Interviewer: The target is a DUF317 domain-containing protein from Streptomyces, possibly one domain of it. What are the two starting sequences?

Designer: The target sequence is: MTAIEETGTARTGKSTQTGSSQLSAGEATRSLTLPHLPYADAVHAALAAAAMPPAVLEVGVRDAQPEAKRRAPVLFMRFVWPVGSTLLTDDVRSKGLTLAWSHVTGWSAHNAADDAELLEVDPLADPRLIAMAALDLAEQDLSLLWSPPDGTAGRWSEAVYLDIALVHFDEQDGGLR
The starting binder, a 71-residue minibinder, is: MEAVLIVKDKKTGTISIIYASKEEAEELADELLEDGNFLVVMIDENGERYPGYVDEEDAEEMLEFAEEVLR

Predicted starting complex, target first:
Amino acid sequence: MTAIEETGTARTGKSTQTGSSQLSAGEATRSLTLPHLPYADAVHAALAAAAMPPAVLEVGVRDAQPEAKRRAPVLFMRFVWPVGSTLLTDDVRSKGLTLAWSHVTGWSAHNAADDAELLEVDPLADPRLIAMAALDLAEQDLSLLWSPPDGTAGRWSEAVYLDIALVHFDEQDGGLR
Amino acid sequence: MEAVLIVKDKKTGTISIIYASKEEAEELADELLEDGNFLVVMIDENGERYPGYVDEEDAEEMLEFAEEVLR
């Protein structure tokens, strides 16, 4: 019972935890600080449902870097299947797989050999489409371009709320400092 | 995923939440603390908190942040 709760429901539940309790001002502010957390939860759930649970899920905000072309904070997430993961086929397993997302560049795939590929999907793509990409990329070297299956164009059902939050995120930081 | 790390990179200001197995989370936390540029709080499957920090003021701030994020 306890172990099952820990694997994923806690993150999703915390946006609505304490049952019928209403969000306090502090909780609302925290939600606006990491507005992409519900999307990360949805993608994680889809990956788990596809039997592709990542070993590591990271969700965060990266502050503006002096050396970066972009001078504003970036929201990001990463889903990691490390080198040696049994979920990857032998050819991919030696390099690992990371699915990365940022609110600026959308979805991309990476490995430990520094190969990278921008994925041909909506930045707020349906989590099930991301799970399909993971399944395909678990069997396909990143030297080959991945394309989504025909007729698989869709956005996350809650994308409109995240779109709004991302606009506020960029405006609040000024984006231009 | 049995453990959660709350991580702050003191040098860049990067803040992240990392979900992993307890074994992987412990390894990641050890690496980050050894680097010296990170504040790390680990929360295990039982809700036990294991702050790793450079000084007491930073640790207290990170624990407050972790509670707000994970509440």
């Amino acid at each position: 019972m306890t172990a099952i709760e820990e694997t994923g429901t806690a993150r999703t539940g915390k946006s609505t935890q304490t049952g019928s309790s209403q969000l306090s001002a502090g909780e609302a502010t925290r939600s606006l600080t990491l507005p992409h957390l519900p999307y990360a939860d949805a993608v994680h759930a889809a990956l788990a449902a596809a039997a592709m649970p990542p070993a590591v899920l990271e969700v965060g905000v990266r502050d503006a870097q002096p050396e970066a072309k972009r001078r504003a904070p970036v929201l990001f997430m990463r889903f990691v299947w490390p080198v040696g993961s049994t979920l990857l086929t032998d050819d991919v397993r030696s390099k690992g797989l990371t699915l990365a997302w940022s609110h600026v560049t959308g979805w991309s795939a990476h490995n430990a050999a520094d190969d990278a590929e921008l994925l041909e999907v909506d930045p707020l793509a349906d989590p099930r489409l991301i799970a399909m990409a993971a399944l395909d990329l678990a069997e396909q070297d990143l030297s080959l371009l991945w394309s989504p299956p025909d007729g698989t164009a869709g956005r996350w059902s809650e994308a409109v709320y995240l779109d709004i939050a991302l606009v506020h995120f960029d405006e609040q930081d000024g984006g231009l400092r | 995923m049995e453990a959660v790390l709350i991580v702050k990179d003191k040098k860049t200001g990067t803040i992240s939440i990392i979900y992993a197995s307890k074994e992987e989370a412990e390894e990641l936390a050890d690496e980050l603390l050894e680097d010296g540029n990170f504040l790390v709080v680990m929360i295990d499957e039982n809700g036990e908190r294991y702050p790793g920090y450079v000084d007491e003021e930073d640790a207290e701030e990170m624990l407050e942040f972790a509670e707000e994020v994970l509440r």
Nothing here was tested in the lab: the structures come from computation, and every effect on binding is a model's prediction.

Interviewer: The first step pairs E45L with E68N. What do those glutamates do?

Designer: Glu45 sits in a loop and Glu68 in the second helix, and neither has a lasting contact with the target. The double mutant is expected to bind about as well as the template, so the starting design stays. Leu45 still touches nothing, while Asn68 only grazes the target's Thr29 and Arg30. Contacts that slight probably add little.

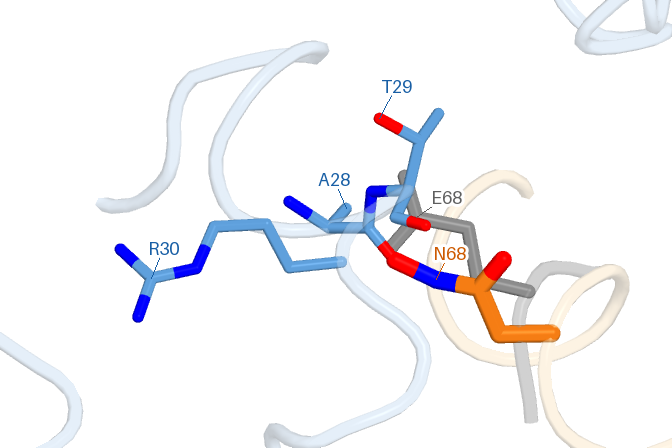
E68N on the binder, near target residues Ala28, Thr29 and Arg30, with the old side chain gray, the new one orange and the target blue. Here and below, any dashes link polar atoms that lie close in one sampled model; the text counts only contacts that most of the models share.

Interviewer: Next come F38H and P51E, together.

Designer: Phe38 is in the third strand and Pro51 in the fourth, both away from any steady contact. With both changed, the binder is expected to be stronger, and both mutations enter the template. His38 still has no contact, and Glu51 just reaches the target's Gly13 and Lys14. A negative charge near that lysine may help a little, but the pose also moves, and the two mutations aren't separated.

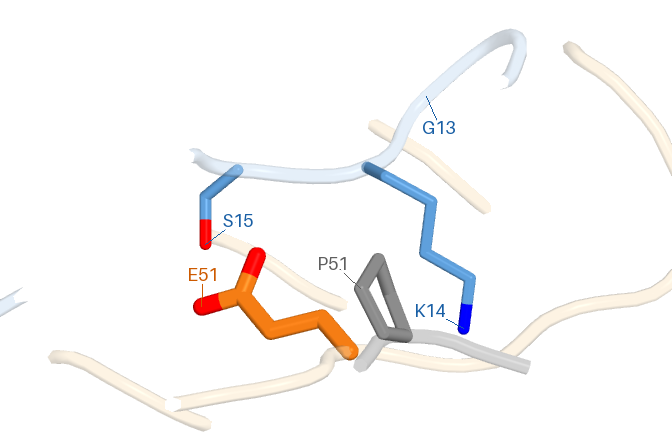
P51E on the binder, near target residues Gly13, Lys14 and Ser15.

Interviewer: Then Y19F, R49H and L70K go in at once. What is at stake?

Designer: Mostly Tyr19, in the second strand. Its backbone pairs with the target's Leu57, and its side chain rests on that same leucine. Arg49 lightly touches target Ser15, and Leu70, near the end of the chain, touches nothing lasting. This triple mutant is expected to be a weaker binder, so the template is unchanged. Yet Phe19 keeps both links to Leu57, His49 brushes Thr9, Ala10 and Arg11 instead, and Lys70 makes no steady contact. The contacts don't explain the loss.

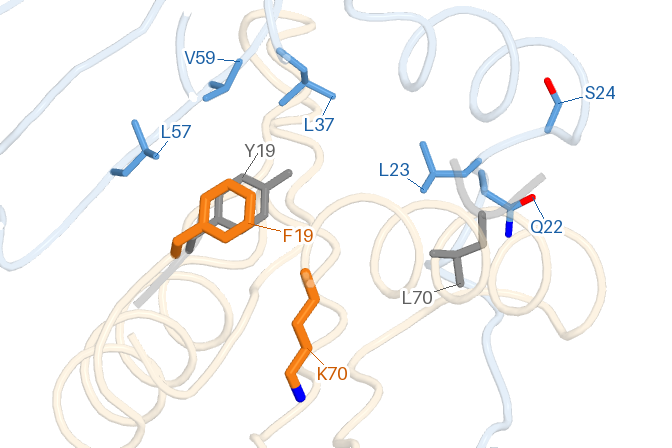
Y19F and L70K on the binder, with target residues Gln22, Leu23, Ser24, Leu37, Leu57 and Val59.

Interviewer: I17P is a single mutation. What does Ile17 contribute?

Designer: It lies in the middle of the second strand, where its backbone pairs with the target's Val59 and its side chain packs against Leu34. The proline version is expected to be a far weaker binder, and it is dropped. The model finds no settled placement for Pro17 against the target. Proline is a poor fit for strand pairing, which is the likely reason, and here no other mutation clouds the picture.

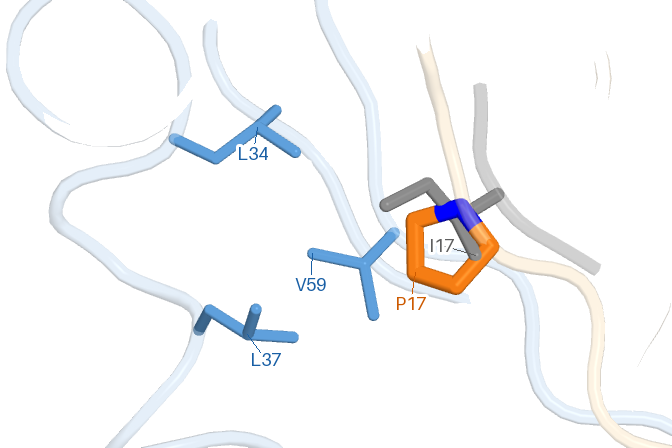
I17P on the binder, beside target residues Leu34, Leu37 and Val59.

Interviewer: Now I15R, R49L and Y50I, again as a set.

Designer: Ile15 is in the same strand: its backbone pairs with the target's Val61 and its side chain lies against Leu32. Arg49 only skims Ser15, and Tyr50 is free of the target. The set is expected to make a stronger binder, and all three mutations are carried forward. Arg15 keeps the backbone pairing but gives up Leu32, while Leu49 and Ile50 touch nothing. As the pose shifts, the second helix engages more: Phe65 meets Thr33, Glu68 hydrogen-bonds to Thr33, and Val69 packs on Leu34. Ile17 loses Leu34 in exchange. That new helix contact may account for the gain, though no single mutation can claim it.

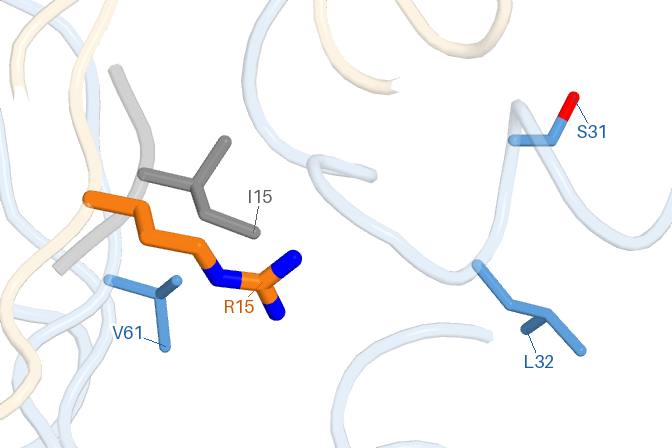
I15R on the binder, with target residues Ser31, Leu32 and Val61.

Interviewer: E68R comes alone. Glu68 has a role by now, doesn't it?

Designer: Yes, in the current template it packs against the target's Arg30 and hydrogen-bonds to Thr33. Even so, reversing its charge is expected to leave binding roughly level, and the template keeps glutamate. Arg68 gives up both contacts and rests on Thr29 instead. One modest set of contacts seems to replace another.

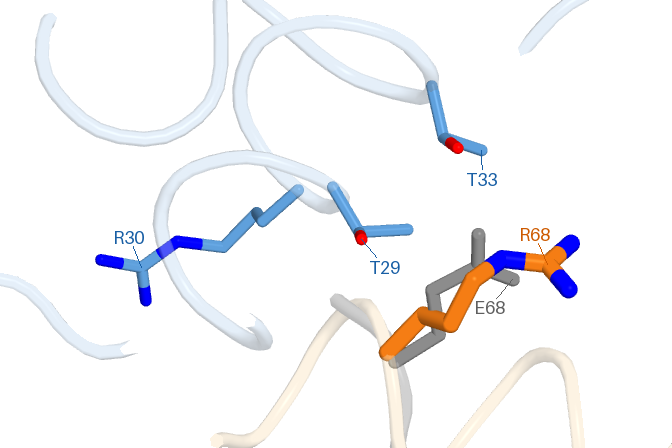
E68R on the binder, near target residues Thr29, Arg30 and Thr33.

Interviewer: The same E68R returns with S16A and V40I. What does Ser16 do?

Designer: Ser16, in the second strand, hydrogen-bonds to the target's Glu58 and packs against it. Val40, in the third strand, has no contact. This combination is expected to be a weaker binder and is set aside. Ala16 still leans on Glu58 but can't make the side-chain hydrogen bond, Ile40 touches nothing, and Arg68 sits on Thr29 as before. Since E68R alone is about neutral, the lost hydrogen bond is a plausible cause, but V40I is never tested separately.

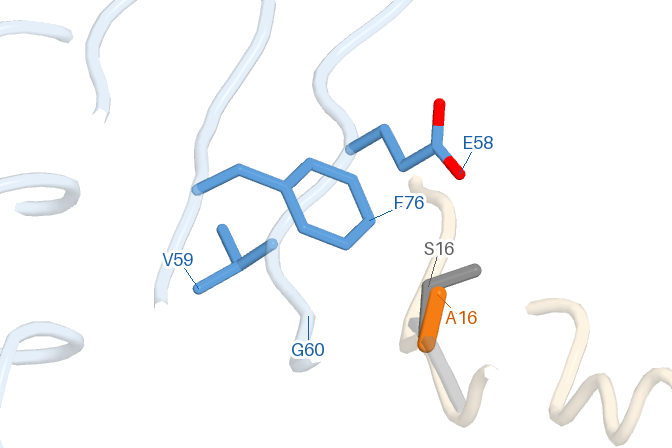
S16A on the binder, with target residues Glu58, Val59, Gly60 and Phe76.

Interviewer: What about R15Y, A20S and V69R?

Designer: Arg15 pairs through its backbone with target Val61, Ala20 grazes Ala55 and Val56, and Val69 packs on Thr33 and Leu34. With all three changed, the design is expected to be a far weaker binder, so the template stands. Tyr15 keeps the pairing and adds Ser31, and Ser20 settles on Val56. Arg69 trades its old neighbors for Leu37 and a salt bridge with Asp41. Placing a charge where a small greasy side chain sat probably hurts, salt bridge or not, though the three effects can't be split.

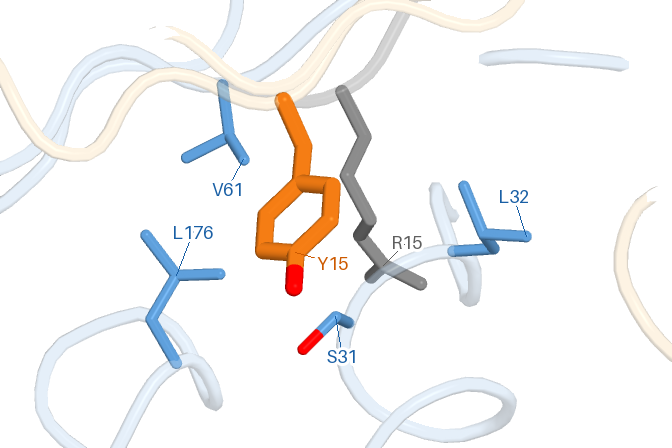
R15Y on the binder, near target residues Ser31, Leu32, Val61 and Leu176.

Interviewer: Position 68 again: E68Q, by itself.

Designer: The glutamate's contacts are still Arg30 and the hydrogen bond to Thr33. Glutamine is expected to bind about equally well, and Glu68 stays in the template. Gln68 makes only light contact with the same two residues. Losing the charge changes little, which suggests that this spot is forgiving.

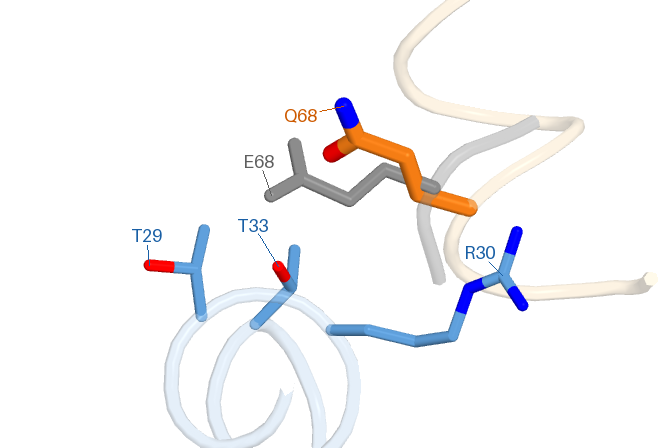
E68Q on the binder, near target residues Thr29, Arg30 and Thr33.

Interviewer: T12M is next, in a loop.

Designer: Thr12 makes a backbone hydrogen bond to the target's Gln65 and also packs on it. The prediction puts methionine level with threonine, and the template isn't changed. Met12 keeps the backbone bond but loses the packing, while neighboring Gly13 gains a backbone pairing with Asp63. The backbone link survives the swap, which may be why so little changes.

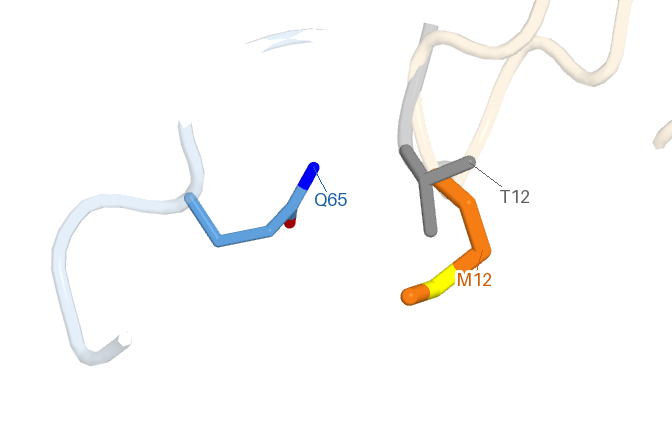
T12M on the binder, beside target residue Gln65.

Interviewer: And A20I, E24V and E67Y?

Designer: Ala20 grazes target residues Ala55 and Val56, Glu24 in the first helix packs on Ala55, and Glu67 in the second helix touches nothing. Together the mutations are expected to give a weaker binder, and none is kept. Ile20 packs on Val56, but Val24 loses its contact and Tyr67 gains none. Losing the Glu24 contact may contribute, but the bundle hides which mutation matters most.

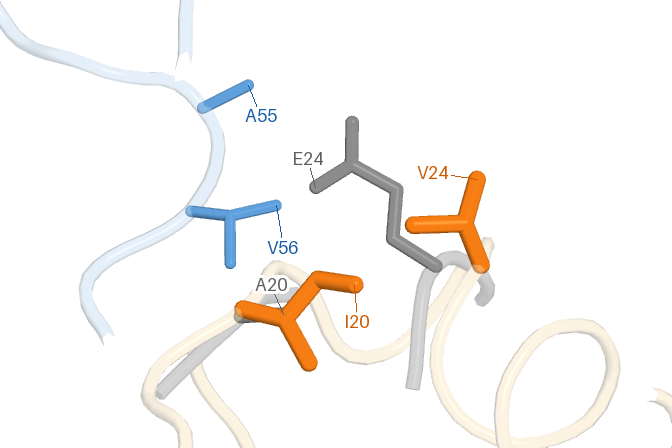
A20I and E24V on the binder, with target residues Ala55 and Val56.

Interviewer: E68R appears once more, now with G36P and I43F.

Designer: Gly36 is in a loop and Ile43 in the third strand, both clear of the target; Glu68 has its usual contacts with Arg30 and Thr33. This trio is expected to be a stronger binder, and all three mutations join the template. Pro36 and Phe43 still touch nothing. Arg68 packs on Thr29 and Thr33, and its backbone now pairs with Arg30. Elsewhere, Arg15 forms a salt bridge with target Asp63 and packs on Val61, and Ile17 packs on Val59, while Thr14 loses Arg62. The opposite charges of Arg15 and Asp63 offer a likely reason. E68R alone was neutral, so it doesn't explain the gain by itself.

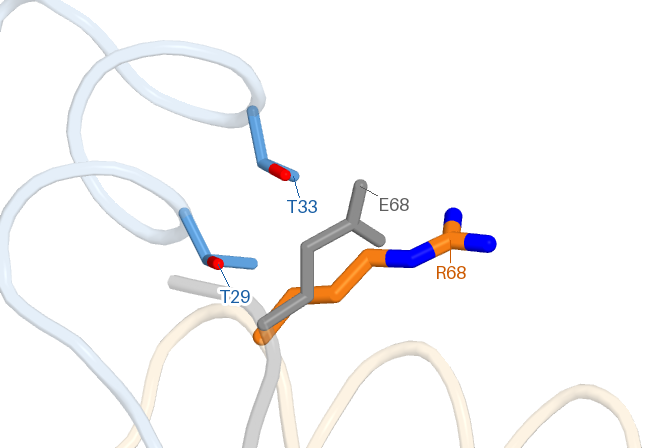
E68R on the binder, near target residues Thr29 and Thr33.

Interviewer: V41L is a small change. Where is it?

Designer: It is in the third strand, and Val41 has no contact with the target. Leucine is expected to be a stronger binder, and it becomes part of the template. Leu41 doesn't touch the target either, though the pose shifts. Any benefit must be indirect, and the contacts don't show how it arises.

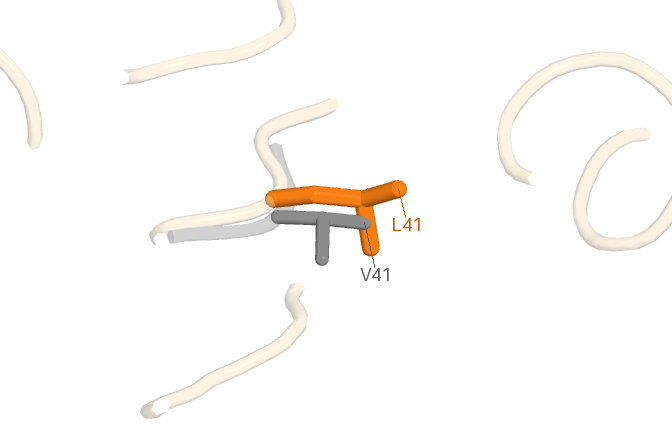
V41L on the binder, with no target residue close enough to be drawn.

Interviewer: Three strand positions change next: R15T, I17V and Y19P.

Designer: All three residues pair through their backbones, with the target's Val61, Val59 and Leu57 in turn, and pack on those same residues. Arg15 also holds its salt bridge to Asp63. The triple mutant is expected to be a weaker binder, and the template remains. Thr15 and Val17 keep only their backbone pairings; Pro19 keeps only its packing on Leu57. The uncharged threonine can't replace the salt bridge, and proline again suits a pairing strand badly. Either could contribute.

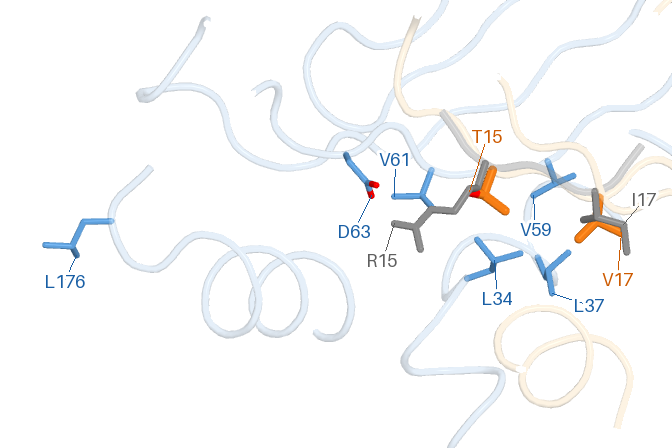
R15T and I17V on the binder, with target residues Leu34, Leu37, Val59, Val61, Asp63 and Leu176.

Interviewer: G13N, alone?

Designer: Gly13 starts the second strand, its backbone paired with the target's Asp63. Asparagine is expected to be neither better nor worse to any real degree, so glycine stays. Asn13 still hydrogen-bonds to Asp63 and packs on it too. The extra packing seems to buy nothing.

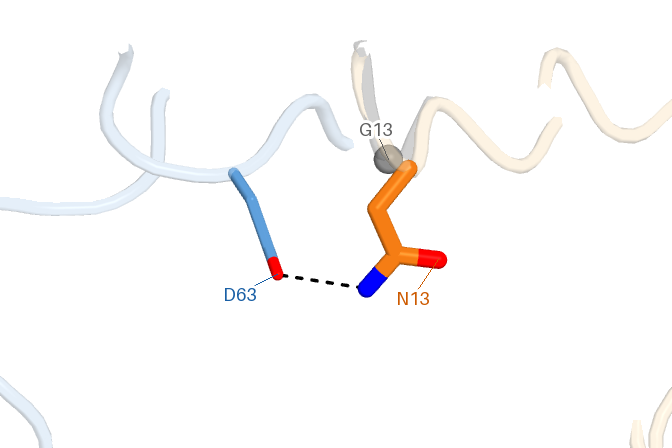
G13N on the binder, beside target residue Asp63.

Interviewer: Then V69K with L70Q.

Designer: Val69 packs on target residues Thr33 and Leu34, and its backbone hydrogen-bonds to Arg30; Leu70 touches Arg30 lightly. The pair is expected to be a far weaker binder and is rejected. Neither Lys69 nor Gln70 holds a steady contact, and nearby Phe65 and Arg68 lose theirs with Thr33 and Thr29. A charged lysine is a poor match for the greasy contact with Leu34, which probably matters, though L70Q may add to the damage.

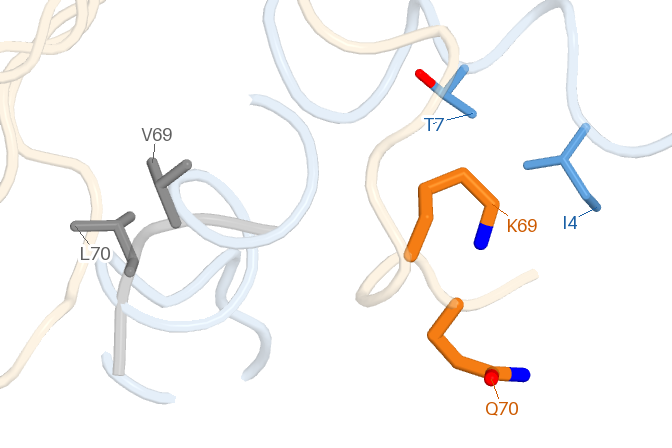
V69K and L70Q on the binder, near target residues Ile4 and Thr7.

Interviewer: V69F keeps that position greasy, and R71I comes with it.

Designer: Val69 has the contacts just described, and Arg71, at the very end of the chain, hydrogen-bonds to the target's Ser24. This version is expected to be a weaker binder, so the template holds. Phe69 packs on Thr33, Leu34 and also Leu37, but the backbone bond to Arg30 is gone, and Ile71 touches nothing. Greasy contact alone isn't enough here; the lost hydrogen bonds may be why.

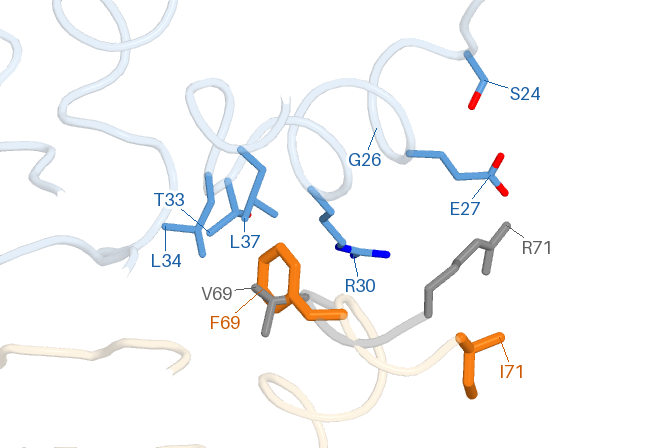
V69F and R71I on the binder, with target residues Ser24, Gly26, Glu27, Arg30, Thr33, Leu34 and Leu37.

Interviewer: So which design comes out on top?

Designer: The template that V41L completed. It also carries I15R, G36P, F38H, I43F, R49L, Y50I, P51E and E68R, and it is expected to be a far stronger binder than the starting design.
Its sequence is: MEAVLIVKDKKTGTRSIIYASKEEAEELADELLEDPNHLVLMFDENGELIEGYVDEEDAEEMLEFAERVLR

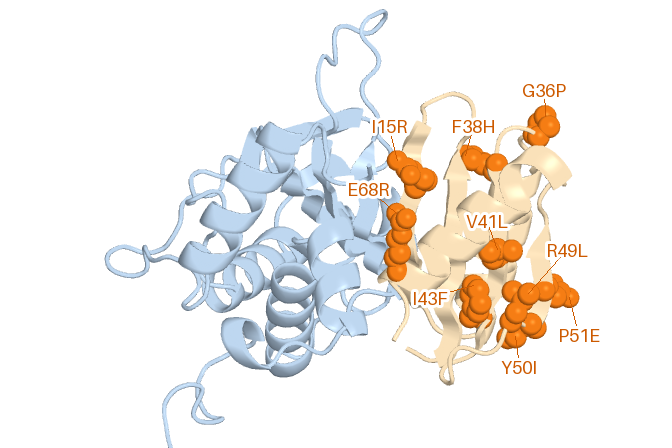
The whole final complex, with the target pale blue, the binder pale orange and the changed side chains as orange spheres.

Interviewer: What does this target want from a binder?

Designer: First, a strand that pairs with its own. The predictions favor keeping binder residues 13 to 19 able to line up with target residues 57 to 63. Proline is the thing to avoid: at 17 it is badly disfavored on its own, and at 19 it appears in a weaker triple mutant. At 16, a side chain that can hydrogen-bond to Glu58, such as serine, looks worth keeping. At 15, arginine suits nearby Asp63; tyrosine and threonine both appear in weaker designs, though always with other mutations.

Second, a helix that covers Thr33 and Leu34. Phe65 and Val69 do this in the final model. At 69, a compact greasy side chain is favored: arginine and lysine come with large predicted losses and phenylalanine with a smaller one, each in company. Arg71, with its bond to Ser24, is probably best left alone.

Position 68 is tolerant: glutamate, glutamine and arginine come out about level when swapped singly. Position 12 accepts methionine, and 13 accepts asparagine.

Finally, residues that never touch the target can still matter. V41L is predicted to help without any contact, so such positions are worth exploring, even when the reason stays unclear.